Biochemist: What is the target, and where does the binder sit?

Structural biologist: It is a TOBE domain-containing protein from Eubacteriales. The binder, a nanobody, sits on a site made mostly of beta strands. Every structure and binding outcome here is computed, and none is measured.

Biochemist: These are the sequences, each numbered straight through, without an antibody numbering scheme.

Target: MKLSARNKFIGKVTDVTRGAVNGIVKIELSNGQHITSSITLEAIDDLDITVGKEVTAIIKSTSVLIGRGQLTLSARNKLSGTIIDINRGAVNAIVKVELPSNVVISSSITLEAVDELDLTVGTEVTAVVKASEVLIMA

Starting nanobody: QVQLQESGGGLVQPGGSLRLSCAASGSIFGINLMGWYRQAPGKQRELVAAINSSGNTNYADSVKGRFTISRDNAKNTVYLQMNSLKPEDTAVYYCTAVKRGRNLRYWGQGTQVTVSS

Predicted complex (target, then binder):
Amino acid sequence: MKLSARNKFIGKVTDVTRGAVNGIVKIELSNGQHITSSITLEAIDDLDITVGKEVTAIIKSTSVLIGRGQLTLSARNKLSGTIIDINRGAVNAIVKVELPSNVVISSSITLEAVDELDLTVGTEVTAVVKASEVLIMA
Amino acid sequence: QVQLQESGGGLVQPGGSLRLSCAASGSIFGINLMGWYRQAPGKQRELVAAINSSGNTNYADSVKGRFTISRDNAKNTVYLQMNSLKPEDTAVYYCTAVKRGRNLRYWGQGTQVTVSS
Repeated sequence: MKLSARNKFIGKVTDVTRGAVNGIVKIELSNGQHITSSITLEAIDDLDITVGKEVTAIIKSTSVLIGRGQLTLSARNKLSGTIIDINRGAVNAIVKVELPSNVVISSSITLEAVDELDLTVGTEVTAVVKASEVLIMA
Repeated sequence: QVQLQESGGGLVQPGGSLRLSCAASGSIFGINLMGWYRQAPGKQRELVAAINSSGNTNYADSVKGRFTISRDNAKNTVYLQMNSLKPEDTAVYYCTAVKRGRNLRYWGQGTQVTVSS
């Protein structure tokens, strides 16, 4: 099965912590960075998510926020990088952020946000993703 | 999976011109950003110019008005026309590409450009 999401990162599960309703799954990416996902216990069981399993983290570009400066947020995933492309569409722009080791994450944000944050190619930013917005494909 | 082959580098006098080429081959479906970075001795690799799938271009301030990036989609090739070259443009120039679906940036082997009288 294929998905239309712009961000697909292959990684290895390094931790699974089961809560009452949801579990927290930590995934180590190829660049050594970690992505945290919050999914239901049913999903963990159905996908047989265990430590050491290779999985794909799936993140919609619309679920990736872009921040500048020092951020104090509750979001579990804060990925620092540099903007390498801004592709302006009619109402939104697709912003590509380069992370360590040539990994690239795409964000879809409004043209207003691009202008308000003064985003240009070369701007140092943080890509921010809530753990609940990270899907796992196994 | 993506191979990038640069050509066109060399030695040129200040004020001269060079045209760099970079052909992409291999698994090239979904390439949506191509461009050039450069690295001078003792310095970090820096953006020179890039062009995305919508034709938007971006240039480093130091090369604006002197360098022009263009793309031939039929040949999967990007070009960098470098005019009014200065000694500070001396560097290894690397072709780069970003491919949708892999979320990775690819690099070529580099081609030397030397601007010296």

For the first step, what would you expect from the binder mutation Asn103His?

Structural biologist: Expect weaker binding. In CDR3, Asn103 hydrogen-bonds to the target's Asn7 and the backbone of Arg6, Lys8 and Val104, and rests against Phe9. The variant has no reliable pose, perhaps because a ring cannot reproduce the small amide's bonding geometry.

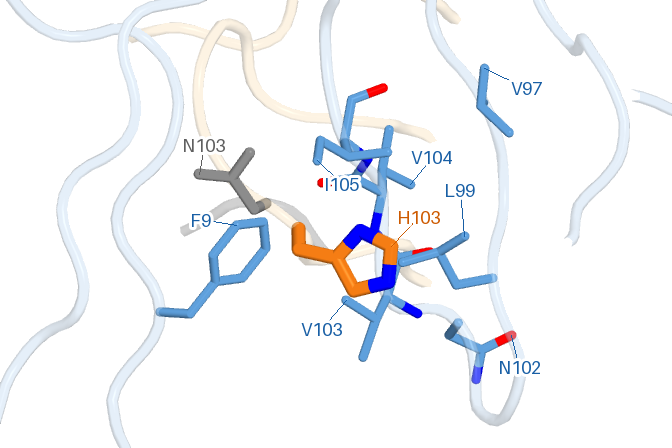
Asn103His overlaid on the parent's pose near target Phe9 and Val104, with old side chains gray, new ones orange and target residues blue. Dashes in these pictures mark polar contacts in a single prediction; some don't hold up in repeat predictions, and the text doesn't count them.

Biochemist: Would Asn56Tyr with Asn58Ile lose grip on the target?

Structural biologist: Yes, the predicted grip loosens. In CDR2, Asn56 only grazes target residues 86 to 88, while Asn58 leans on the target's Val121. No dependable pose emerges, and either mutation could be responsible.

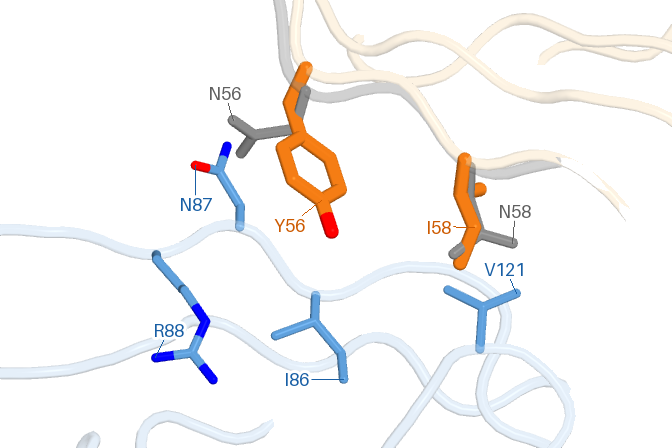
Asn56Tyr and Asn58Ile overlaid on the parent's pose, with target Ile86, Asn87, Arg88 and Val121.

Biochemist: Is Lys99Leu a good or bad idea for binding?

Structural biologist: Good: predicted affinity rises sharply, and this becomes the parent sequence. Neither side chain at this CDR3 position keeps steady contact with the target, so the effect looks indirect. Elsewhere, binder Asn32 now meets target Lys96, and binder Ser53 hydrogen-bonds to target Asn87. Leucine may settle the loops, or removing a positive charge may ease the approach to Lys96.

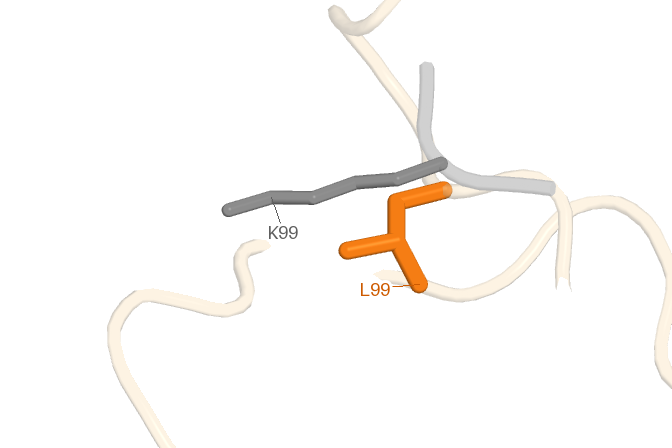
Lys99Leu, with no target residue close enough to draw.

Biochemist: What should Asn32Val with Leu33Ile do to binding strength?

Structural biologist: Weaken it greatly, by prediction. In CDR1, Asn32 lies against target Lys96, and Leu33 against target Ile84 and Asp85. The variant cannot be placed with confidence. Two beta-branched side chains might distort the loop, though their effects can't be separated.

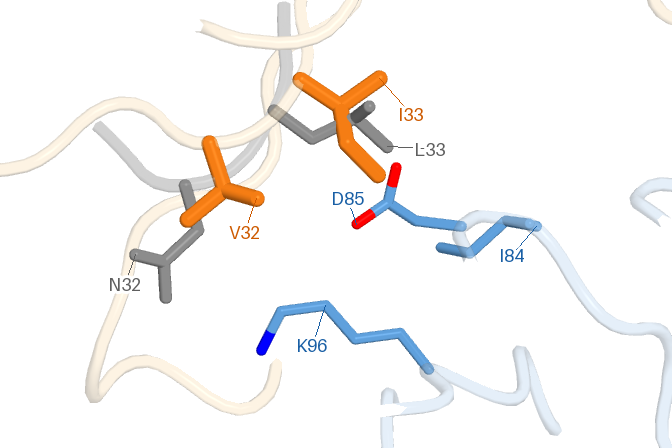
Leu33Ile and Asn32Val, with target Ile84, Asp85 and Lys96.

Biochemist: What do you expect from Asn58Gln with Val98Arg?

Structural biologist: Expect much weaker binding, with no trustworthy pose. Binder Asn58 touches target Val121, and Val98 in CDR3 nestles against target Lys96 and Val104. Arginine would bring bulk and positive charge beside that lysine, a plausible but unisolated cause.

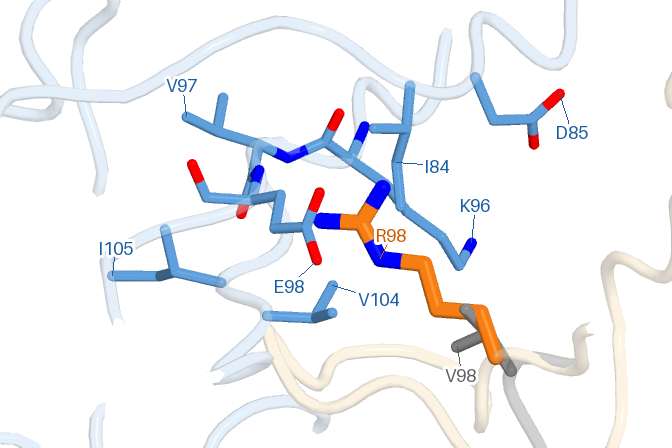
Val98Arg overlaid on the parent's pose, near target Lys96, Glu98 and Val104.

Biochemist: Would Asn32Tyr with Arg105Gln lose grip?

Structural biologist: Yes, the modelled grip loosens drastically. In CDR3, Arg105 touches target Ile84, forms a salt bridge with Glu98 and pairs backbones with Asn102. Glutamine lacks the charge, and tyrosine might crowd target Lys96, but with no credible pose I can't say which matters.

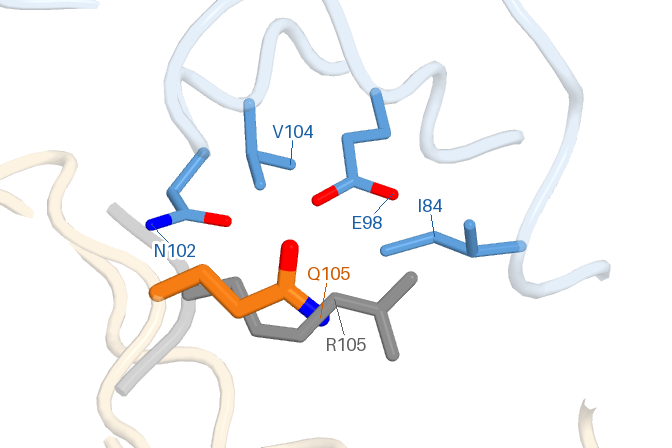
Arg105Gln overlaid on the parent's pose, with target Ile84, Glu98, Asn102 and Val104.

Biochemist: Is Asn103Trp a good or bad idea?

Structural biologist: Bad: predicted binding plunges, and the pose becomes uncertain. Tryptophan is probably too large for the spot by target Asn7 and Phe9, and it lacks asparagine's ability to both donate and accept side-chain hydrogen bonds.

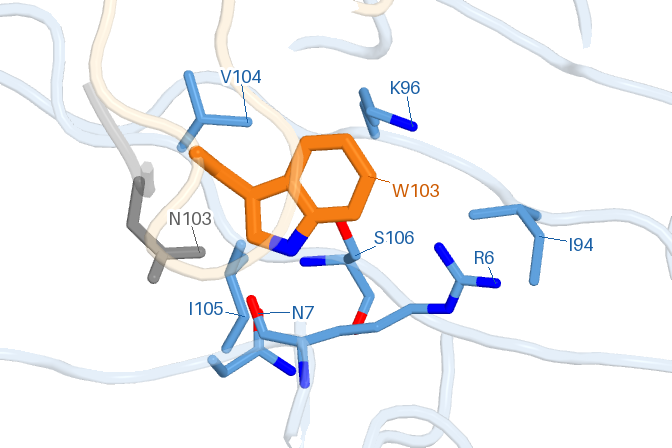
Asn103Trp overlaid on the parent's pose, near target Arg6, Asn7 and Val104.

Biochemist: What would Leu104Asn with Arg105Tyr do?

Structural biologist: Probably weaken binding a great deal. Binder Leu104 makes a nonpolar contact with target Val103, which asparagine suits less well, and tyrosine cannot form the salt bridge to target Glu98. No convincing pose survives to tell these effects apart.

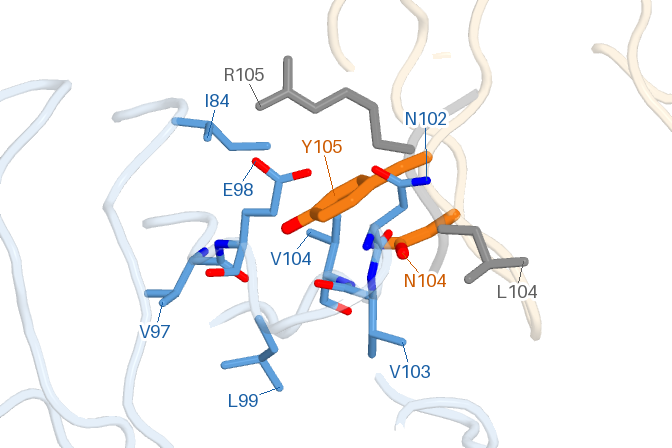
Arg105Tyr and Leu104Asn overlaid on the parent's pose, near target Glu98, Asn102 and Val103.

Biochemist: What do you expect from Asn32Ala with Arg105Gln?

Structural biologist: Expect far weaker binding, again without a reliable pose. Alanine offers target Lys96 little to touch. Arg105Gln has now fared poorly beside both a large and a small residue at binder position 32, which casts suspicion on it, although both pairs also remove Asn32.

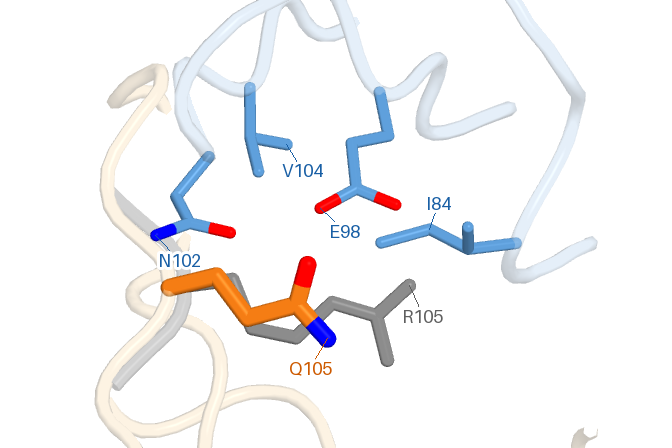
Arg105Gln overlaid on the parent's pose, beside target Ile84, Glu98, Asn102 and Val104.

Biochemist: Would Asn56Ser lose grip?

Structural biologist: No, the predicted grip stays about the same, and the parent sequence is kept. Asn56 merely brushes target Ile86, Asn87 and Arg88, and serine makes no lasting contact, so that light touch seems to contribute little.

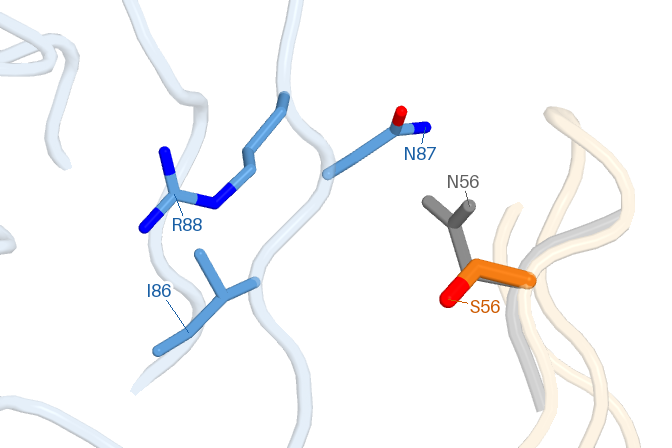
Asn56Ser, with target Ile86, Asn87 and Arg88.

Biochemist: Is Asn58Tyr with Asn103Ile a good or bad idea?

Structural biologist: Bad: computed binding drops steeply, leaving no dependable pose. Isoleucine's side chain cannot hydrogen-bond to target Asn7 or the nearby backbone. That fits the earlier losses at binder position 103, though tyrosine near target Val121 may also hurt.

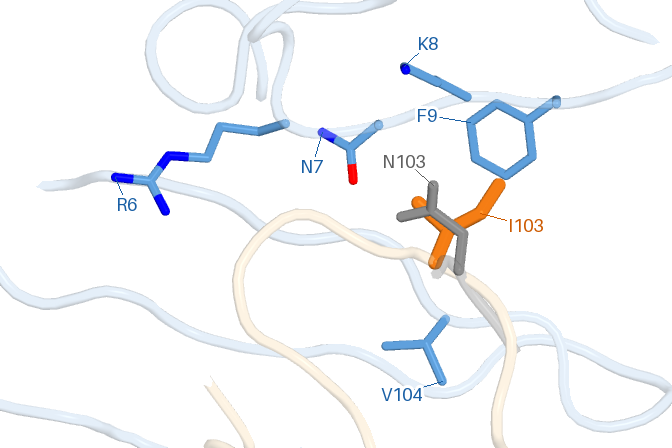
Asn103Ile, with target Arg6, Asn7, Lys8, Phe9 and Val104.

Biochemist: What should Asn52Lys with Ser53Tyr do?

Structural biologist: Weaken binding severely, the prediction says. In CDR2, Asn52 hydrogen-bonds to target Asp85, and Ser53 to target Asn87. Lysine might seem a natural partner for aspartate, but the variant has no secure pose. These close polar contacts may need short side chains.

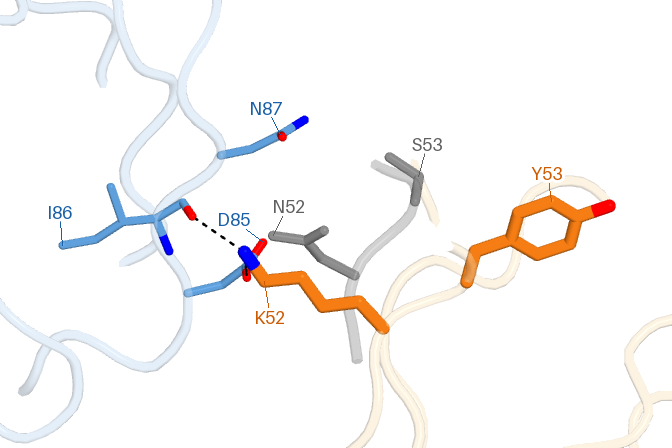
Asn52Lys and Ser53Tyr, with target Asp85, Ile86 and Asn87.

Biochemist: What do you expect from Val98Trp with Arg105Leu?

Structural biologist: Expect much weaker binding. Tryptophan may overfill valine's place against target Lys96 and Val104, while leucine gives up the salt bridge to target Glu98. The pose is unresolved, and neither mutation can be singled out.

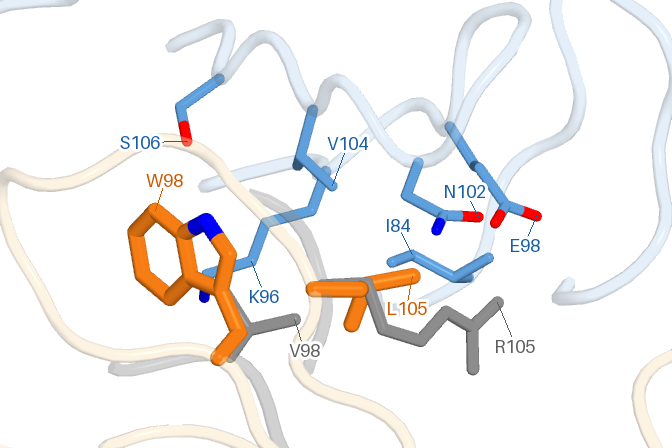
Arg105Leu and Val98Trp, near target Ile84, Lys96, Glu98 and Val104.

Biochemist: Would Asn56Gly with Leu104Phe lose grip?

Structural biologist: No, the predicted grip tightens, and both mutations enter the parent sequence. Gly56 has no steady target contact. Binder Phe104 lies against target Asn102, whereas leucine touched Val103. The ring may offer a broader surface, or glycine may relax the CDR2 turn, so the credit stays with the pair.

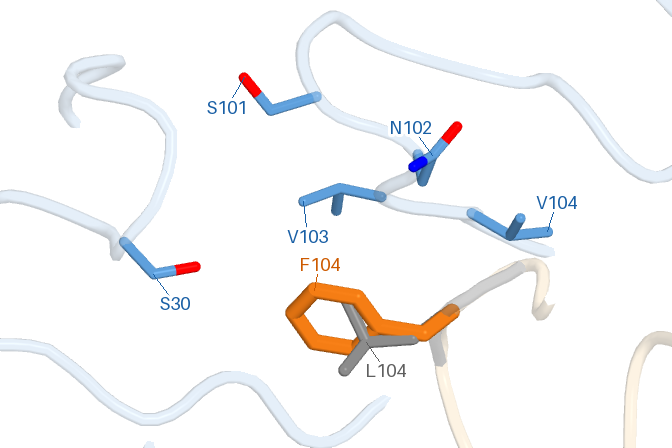
Leu104Phe, near target Ser101, Asn102 and Val103.

Biochemist: Is Asn32Asp with Arg105Leu a good or bad idea?

Structural biologist: Good: predicted affinity rises, giving a new parent sequence. Binder Asp32 still touches target Lys96 and adds a salt bridge to it. Leu105 loses arginine's contacts with target Ile84 and Glu98, but keeps the backbone bond to Asn102 and rests against it. Binder Asn103 also loses its bond to target Arg6.

The new charge pair may outweigh those losses, though neither mutation is tested alone. The Glu98 salt bridge is evidently dispensable here, which makes Val98Trp the likelier culprit in the earlier pairing, allowing for the changed parent.

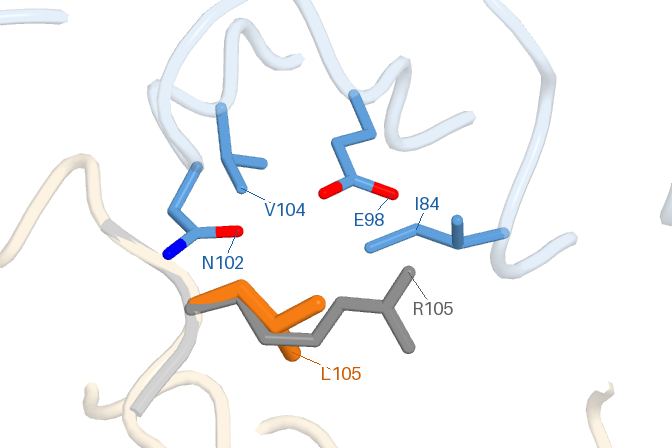
Arg105Leu, with target Ile84, Glu98, Asn102 and Val104.

Biochemist: What would Leu33Ser with Ser54Gly do?

Structural biologist: Probably weaken binding greatly. Binder Ser33 still touches target Asp85 but no longer reaches Ile84. Binder Gly54 only skims target Asn87, where serine made a hydrogen bond. A nonpolar contact and a polar one vanish together, and either loss could matter.

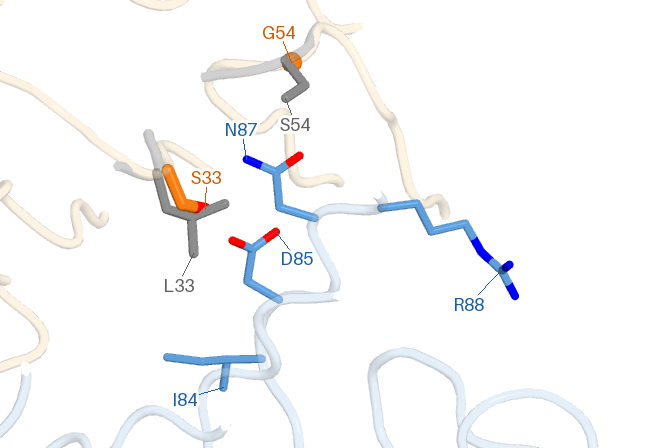
Leu33Ser and Ser54Gly, with target Ile84, Asp85, Asn87 and Arg88.

Biochemist: Which design is best overall?

Structural biologist: The one carrying Asn32Asp, Asn56Gly, Lys99Leu, Leu104Phe and Arg105Leu. It is predicted to bind far better than the start, with a confidently modelled interface.

Its sequence is: QVQLQESGGGLVQPGGSLRLSCAASGSIFGIDLMGWYRQAPGKQRELVAAINSSGGTNYADSVKGRFTISRDNAKNTVYLQMNSLKPEDTAVYYCTAVLRGRNFLYWGQGTQVTVSS

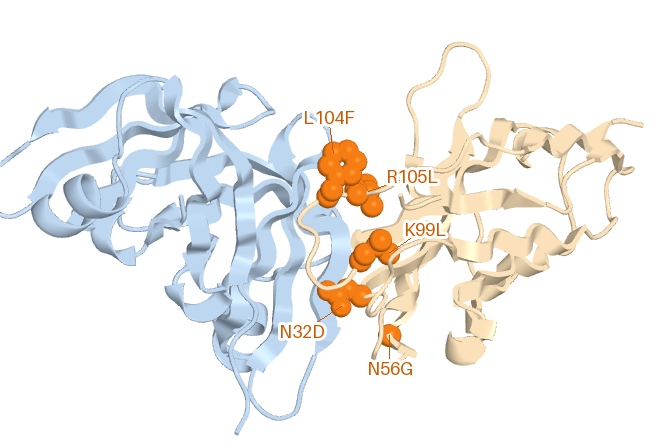
The final complex, with the target pale blue, the binder pale orange and side chains that differ from the start as orange spheres.

Biochemist: So what does this target want from a binder?

Structural biologist: The predictions favor asparagine at binder position 103, bonding to target Asn7 and the nearby backbone. Binder residues 103 and 105 pair backbones with target Val104 and Asn102, and Phe104, Leu105 and framework Trp107 gather around that Asn102. Leucine is favored over lysine at binder position 99, despite making no steady contact.

Target Lys96 appears to suit an acidic residue at binder position 32 and a compact nonpolar one at 98. Binder Leu33 covers target Ile84, the short polar Asn52, Ser53 and Ser54 bond to target Asp85 and Asn87, and binder Asn58 touches target Val121. Binder position 56 tolerates small residues.

The predictions argue most clearly against replacing binder Asn103. With less certainty, since those mutations come in pairs, they also disfavor bulky residues at binder positions 52, 53 and 98, and trimming positions 33 and 54.